Nanobody variants against Staphylococcus ComK

This nanobody covers two neighboring surfaces of the Staphylococcus competence protein ComK: a helix with both hydrophobic and acidic side chains, and a strand with an exposed backbone edge. Every structure and binding effect described here comes from computation, not measurement.

Target: MLLPLFIHNANYYFHQATNAFDVEYELFAISLHQNKVFQHATFEVKTPQKILIKKNHELLWLKYQSHKIILEYPHKGNIILLNDVQSASFTIVNHQFIKIHLQSGGVMNTYEKNLYLSQ

Starting binder: QVQLVESGGGLVQAGGSLRLSCAASGSIIRVQAMGWYRQAPGKQRELVAAISSDGSTNYADSVKGRFTISRGNAKNTVYLQMNSLSVEDTAVYYCAARVLVPLPGPGQYELKLYWGQGTQVTVSS

Backbone model:
């Protein structure tokens, strides 16, 4: 219940204004929240732009780089998860959640999104 | 290339039902999420319903209890069952999908957003 509520709250502005980033973010947030890769994983924030994810003897990186959110599988490849991200930061909240803060848009219209992932 | 094809739109009287379908085809590694957006004249495009690869669903408040998104037996197909339709549901309905596609270079991929052409739903009183 809390995780769907967090996503619902973070997407409040989606229902009020729709642009290309809002649509991309809505589907990204829905799929990321329910993605089995992140379920039952542990997270370590290495920098504000880089999270180490550990699950079942596998290591992955969730990173912000070059205006993109990227999931990196070491020695296997990269998946671009989200484009056109002007800035992003990752923090741990209450020792349990990874807060992903995103900004998109131009000087006049900056859109901010917060997505919470549980360990 | 990936293509999304919608079908099932049309004219229906208020209180009626309609079922939309959307199938994704082309060079697809996997579909992460599919959903429906709608756009009424003079309004912004808004989320109606979405379903992710694990079967989890999300609905706009305005359609909860009346609309149901589901997966079809056919690969990469979703349906939107729309019941208790009202004039406010009149819009062009667009299928959208986040699809895992390859990029140049070994092990490089992208989740890319694709749209269908839209299908008109008109609810008459």
């Amino acid at each position: 219940m809390l995780l769907p509520l967090f996503i619902h709250n973070a997407n409040y502005y989606f229902h009020q204004a729709t642009n290309a980033f809002d649509v991309e973010y809505e589907l990204f947030a829905i799929s990321l929240h329910q993605n089995k890769v992140f379920q039952h994983a542990t997270f370590e924030v290495k920098t504000p732009q880089k999270i180490l994810i550990k699950k079942n003897h596998e290591l992955l990186w969730l990173k912000y780089q070059s205006h993109k959110i990227i999931l990196e599988y070491p020695h296997k490849g990269n998946i671009i998860l989200l484009n056109d991200v002007q800035s992003a930061s990752f923090t741990i909240v209450n020792h349990q959640f990874i807060k992903i803060h995103l900004q998109s848009g131009g000087v006049m219209n900056t859109y901010e999104k917060n997505l919470y992932l549980s360990q | 290339q990936v293509q999304l094809v919608e079908s099932g739109g049309g004219l229906v009287q208020a209180g009626g039902s309609l079922r939309l379908s959307c199938a994704a085809s082309g060079s697809i590694i996997r579909v992460q999420a599919m959903g429906w957006y709608r756009q009424a004249p003079g309004k912004q495009r808004e989320l109606v319903a979405a379903i992710s690869s694990d079967g989890s669903t999300n609905y706009a408040d305005s359609v909860k209890g009346r609309f149901t998104i589901s997966r079809g037996n056919a690969k990469n197909t979703v349906y939107l069952q729309m019941n208790s339709l009202s004039v406010e549901d009149t819009a062009v309905y667009y299928c959208a999908a986040r699809v895992l596609v390859p990029l140049p270079g070994p092990g490089q991929y992208e989740l890319k957003l694709y749209w269908g052409q839209g299908t008109q739903v008109t609810v008459s009183s």

Numbering is sequential along each chain, without an antibody scheme. The binder's framework and CDRs share the helical stretch from target Val23 to Ser31, while CDR3 also runs beside target Asn78 to Leu81. Each candidate is made from, and compared with, the best design so far, called the template.

1. The edit p.Asn58Lys changes a CDR2 residue that rests against target Ile30. It is favored by the calculation and enters the template. Lysine keeps that contact, while binder Asp54 loses target Gln34. A longer, positive side chain may suit this partly acidic helix, although no new salt bridge appears.

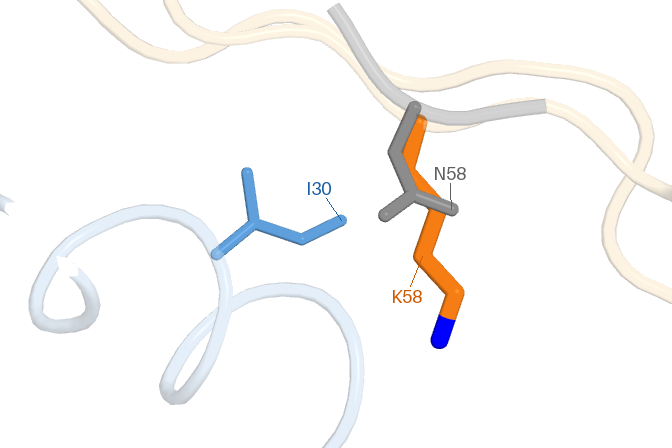
The p.Asn58Lys site beside target Ile30, with the old side chain gray, the new one orange and target residues blue. The close-ups each come from a single predicted structure, whose polar contacts are dashed; some don't hold up in repeat predictions, and the text doesn't count them.

2. In CDR3, p.Lys112Arg replaces a lysine with no consistent target contact. The swap is expected to help and is carried forward. Arginine finds no lasting partner either, though binder Ser56 now meets target Ile30. The contacts offer no direct explanation.

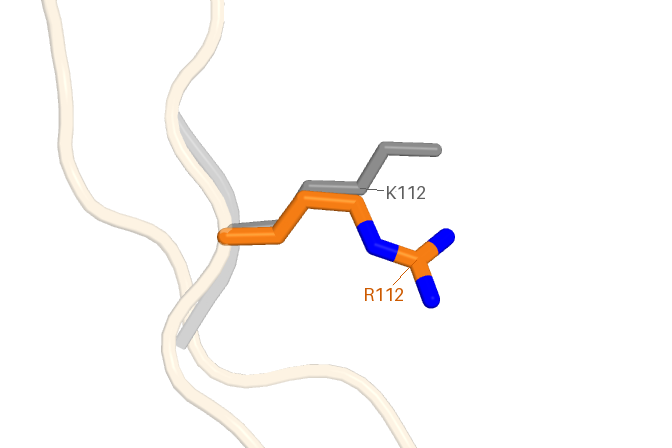
The p.Lys112Arg site, with the old binder laid onto the new pose and no target residue near enough to draw.

3. This candidate combines p.Ser56Arg in CDR2 with p.Arg98Ser in CDR3. Ser56 touches target Ile30. Arg98 forms a salt bridge with target Glu24, lies against Leu27 and Phe28, and hydrogen-bonds to the Leu81 backbone. The calculation strongly disfavors the pair. Both new residues only graze the target, and a new salt bridge from binder Lys58 to target Glu26 does not compensate. Losing an arginine that links helix and strand is the likely cause, but neither edit is tested alone.

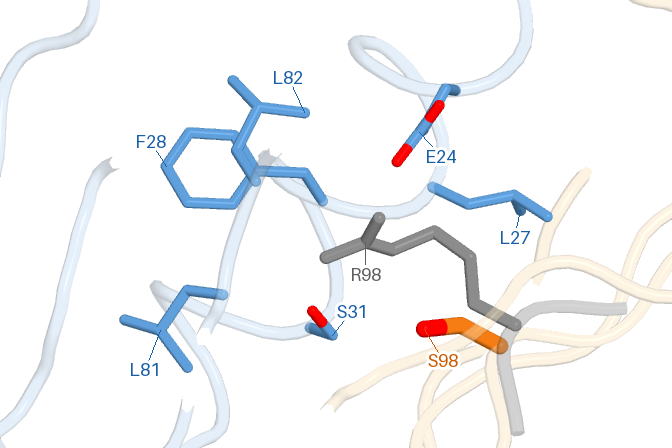
The p.Arg98Ser site with target Glu24, Leu27, Phe28 and Leu81.

4. Here p.Met34Glu alters a CDR1 residue that brushes target Leu27, and p.Ser52Glu a CDR2 residue against target Ile30. Together they are expected to hurt badly. Glu34 has no stable contact, while Glu52 reaches target Ile30, Ser31 and Gln34. The pose shifts, and other binder residues lose contacts with target Leu27, Ile30 and Leu81. Added negative charge may sit poorly by this hydrophobic, acidic helix.

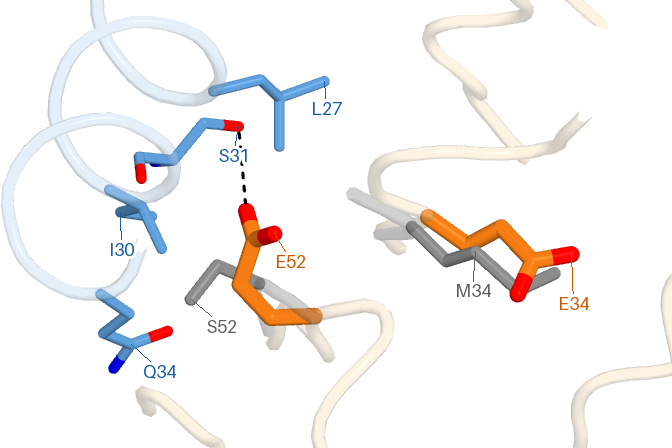
The p.Ser52Glu and p.Met34Glu sites with target Leu27, Ile30, Ser31 and Gln34.

5. With p.Gly107Gln, a side chain appears where the CDR3 backbone hydrogen-bonds to that of target Asn78. This candidate is disfavored by the calculation. Glutamine keeps the bond, touches target Lys76 and Gly77, and bonds to the Lys76 backbone. These gains do not explain the result; perhaps glycine's flexibility suits the loop.

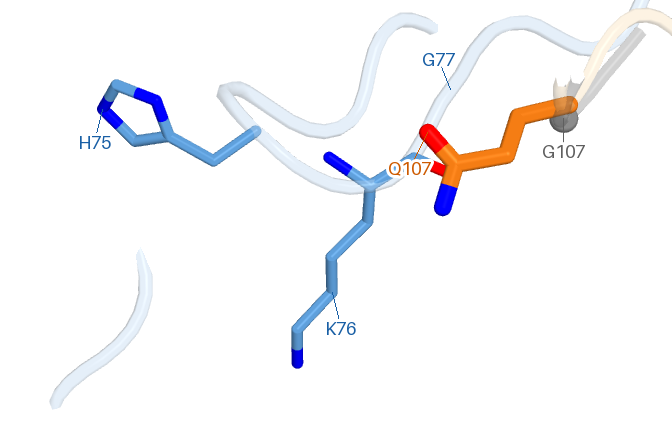
The p.Gly107Gln site with target His75, Lys76 and Gly77.

6. Two CDR3 edits come together, p.Pro102Arg and p.Leu111Gln. Pro102 has no regular partner, whereas Leu111 lies against target Leu81 and pairs with the Ile80 backbone. The combination is expected to hurt. Arg102 stays unengaged and Gln111 keeps leucine's contacts, but contacts with target Ile30 and Ser31 are lost elsewhere. A polar amide may fit this hydrophobic spot poorly, though losing proline's rigidity could also matter.

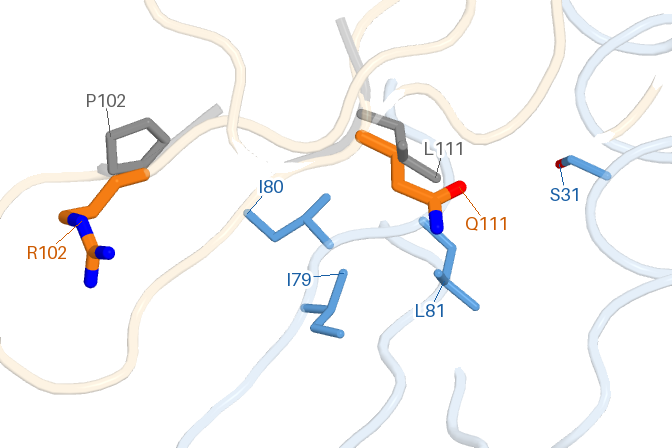
The p.Leu111Gln and p.Pro102Arg sites with target Ser31, Ile79, Ile80 and Leu81.

7. The edit p.Leu103Tyr enlarges a CDR3 residue that just skims target Ile80. The calculation disfavors it. Tyrosine makes fuller contact with Ile80, and binder Gln108 settles against target Asn78, so the contacts leave the penalty unexplained.

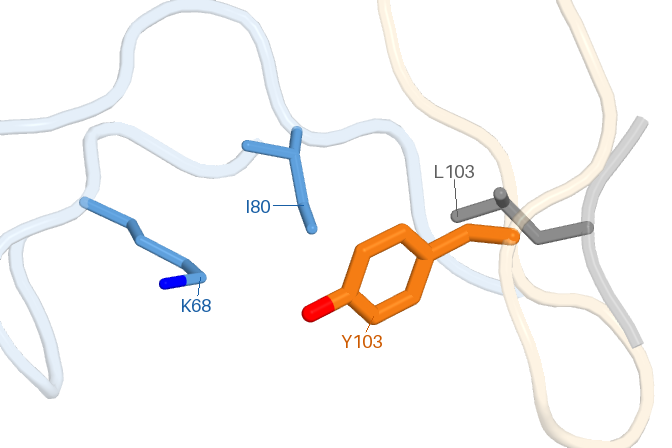
The p.Leu103Tyr site with target Lys68 and Ile80.

8. Also in CDR3, p.Leu100Asp replaces a leucine that leans on target Ile79. It is strongly disfavored by the calculation. No reliable binding arrangement emerges, so new contacts cannot be assigned. Burying a carboxylate against isoleucine would probably be costly, since it must shed water without gaining a polar partner.

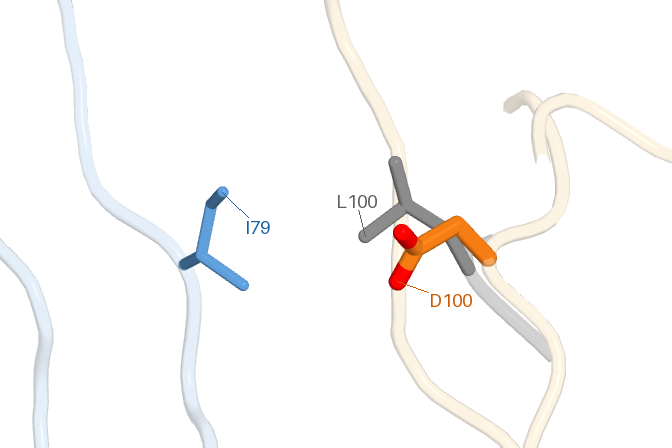
The p.Leu100Asp variant laid onto the earlier design's pose, beside target Ile79.

9. This candidate carries p.Glu110Thr and p.Leu113Lys in CDR3. Glu110 touches target Ile80 and hydrogen-bonds to Asn83, while Leu113 covers target Val23 and Glu24. The edits are expected to hurt greatly, and the binder's placement becomes uncertain. Disturbing strand and helix contacts at once may be responsible, but each edit's share is unknown.

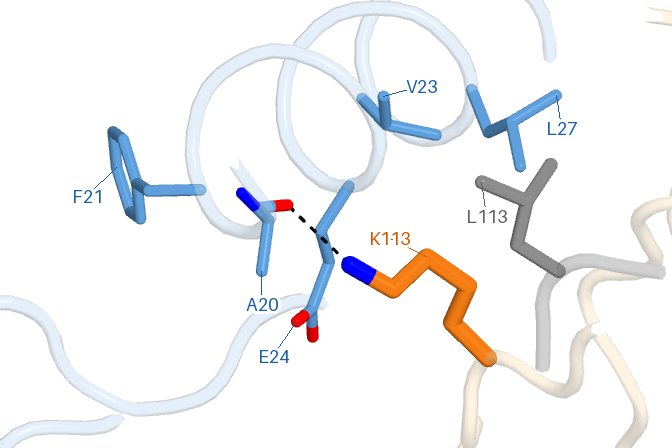
The p.Leu113Lys site with target Val23, Glu24 and Leu27.

10. In CDR2, p.Asp54Glu lengthens a residue lacking a persistent contact, while p.Gly107Leu replaces the CDR3 glycine paired with target Asn78. The calculation is essentially neutral, and the template stays. Glu54 reaches target Asn35 and Lys36, and Leu107 keeps the backbone bond while touching target Lys76 and Gly77. The edits may each matter little, or may cancel.

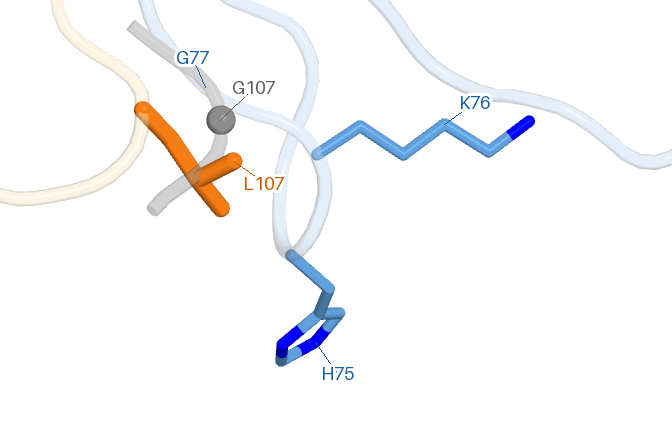
The p.Gly107Leu site with target His75, Lys76 and Gly77.

11. Now p.Gly105Pro, at a CDR3 position with no settled contact, accompanies p.Leu111Gln, at the leucine beside target Ile80 and Leu81. The pair is disfavored by the calculation. Pro105 gains no partner and Gln111 retains the strand contacts, while helix contacts rearrange. Both candidates containing Gln111 fall behind, which suggests a hydrophobic preference there without isolating it.

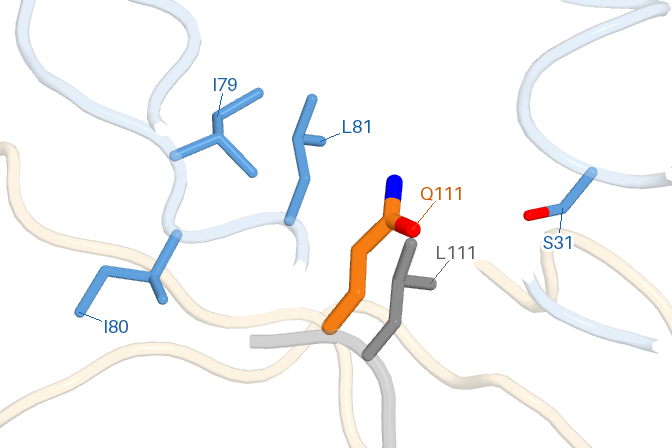
The p.Leu111Gln site with target Ser31, Ile79, Ile80 and Leu81.

12. In CDR1, p.Gln32Tyr replaces a glutamine resting on target Ser31. It is expected neither to help nor to hurt appreciably and is not kept. Tyrosine only brushes target Ser31 and Ile79, and binder Ser56 leaves target Ile30. The ring apparently finds no snug site.

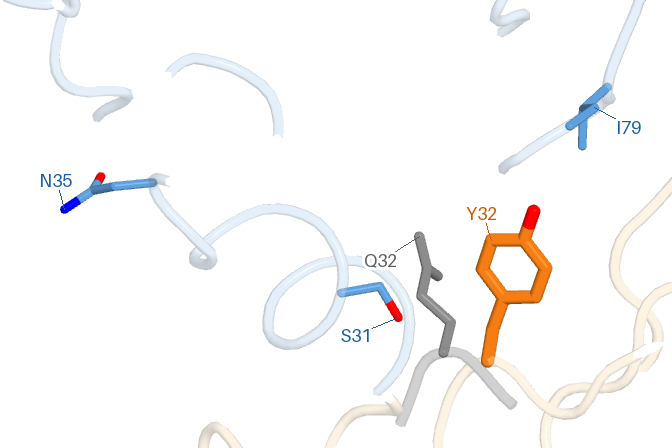
The p.Gln32Tyr site with target Ser31, Asn35 and Ile79.

13. This candidate joins p.Asp54Glu to p.Leu111Phe. Asp54 has no stable partner, and Leu111 contacts target Leu81 and the Ile80 backbone. The calculation favors the pair, and both edits enter the template. Glu54 touches target Lys36, while Phe111 keeps the backbone bond and spans target Ile79 and Leu81. Binder Tyr109 gives up its Ile79 contact. The larger ring plausibly covers the hydrophobic strand better, although Glu54 may contribute.

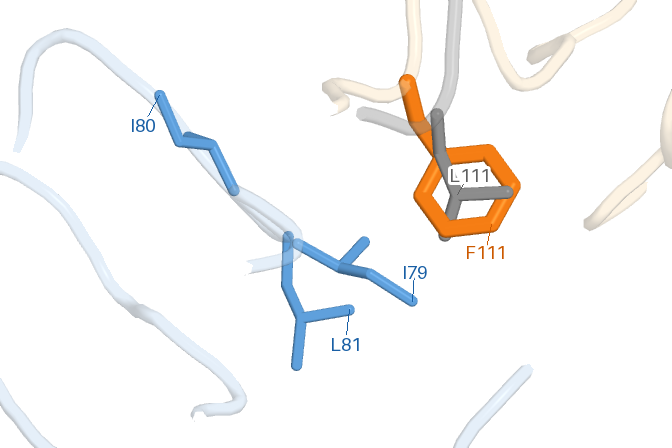
The p.Leu111Phe site with target Ile79, Ile80 and Leu81.

14. The edits p.Gly107Gln and p.Tyr109Trp change CDR3 residues that pair with the target backbone, both at Asn78 and Tyr109 also at Ile80. Predicted binding is about unchanged, so neither is kept. The pairing survives, Gln107 reaches target Lys76 and Trp109 meets target Ile79, but binder Gln108 loses its bond to Asn78. Gains and losses may balance.

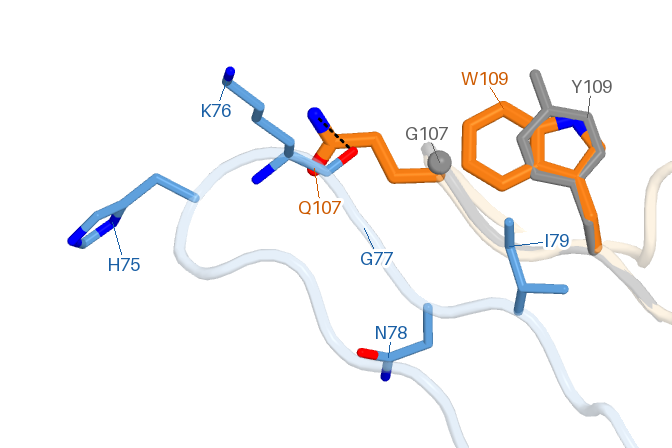
The p.Tyr109Trp and p.Gly107Gln sites with target His75 through Ile79.

15. On its own, p.Tyr109Trp replaces the tyrosine whose backbone bonds to target Asn78 and Ile80. The calculation shows no clear preference, and tyrosine stays. Tryptophan preserves the pairing and adds contact with target Ile79, perhaps of little value with binder Phe111 already there.

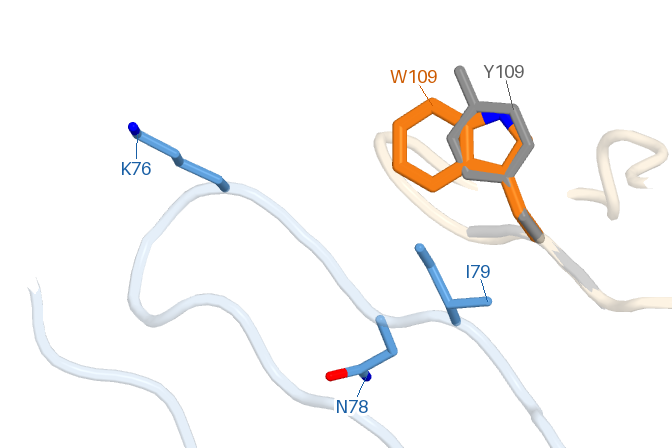
The p.Tyr109Trp site with target Lys76, Asn78 and Ile79.

16. Here p.Leu103Glu changes the leucine skimming target Ile80, and p.Tyr109Asn the tyrosine paired with target Asn78 and Ile80. This is expected to hurt. Glu103 has no lasting contact, Asn109 keeps only the Ile80 bond, and binder Gly107 and Gln108 also lose their bonds to Asn78. That end of the pairing seems to fray, possibly because asparagine supports a strand less well than an aromatic residue, though either edit could be responsible.

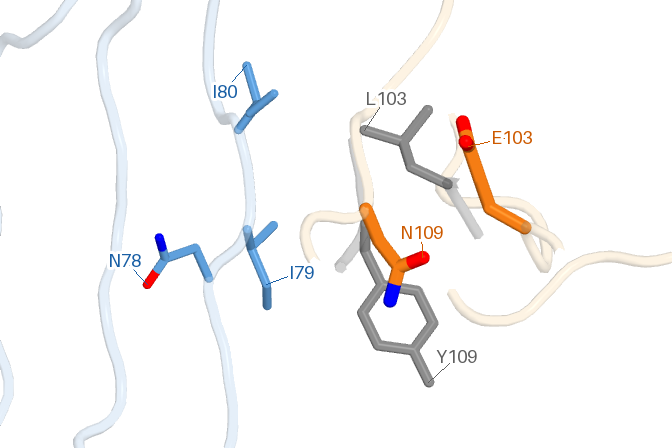
The p.Tyr109Asn and p.Leu103Glu sites with target Asn78, Ile79 and Ile80.

The best design overall is candidate 13, carrying p.Asp54Glu, p.Asn58Lys, p.Leu111Phe and p.Lys112Arg. The calculation strongly favors it over the start, and its interface is predicted with confidence.

Final binder: QVQLVESGGGLVQAGGSLRLSCAASGSIIRVQAMGWYRQAPGKQRELVAAISSEGSTKYADSVKGRFTISRGNAKNTVYLQMNSLSVEDTAVYYCAARVLVPLPGPGQYEFRLYWGQGTQVTVSS

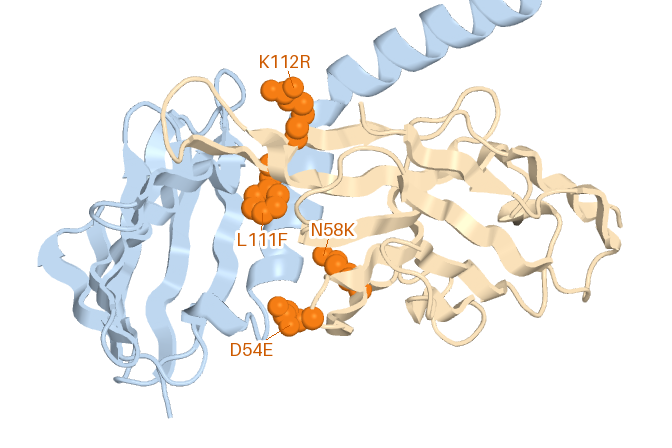
The final complex, with the target pale blue, the binder pale orange and side chains that differ from the start as orange spheres.

Along the target strand, the predictions favor backbone pairing of binder positions 107, 109 and 111 with target Asn78 and Ile80. Glycine suffices at 107, either tyrosine or tryptophan serves at 109, and hydrophobic side chains suit 100 and 111, facing target Ile79 and Leu81.

At the helix, they favor keeping binder Arg98 opposite target Glu24, with binder Tyr37, Leu113 and Trp115 around target Val23. Binder Lys58 and Arg112 are preferred for less evident reasons, as is Glu54 in combination with Phe111.

The predictions argue against aspartate at binder position 100 and, from paired edits only, against polar replacements at 111 or 113 and glutamates at 34 and 52 together. Extra contact alone is a poor guide: larger residues at 103, 107 and 109 touch more of the target without improving predicted binding.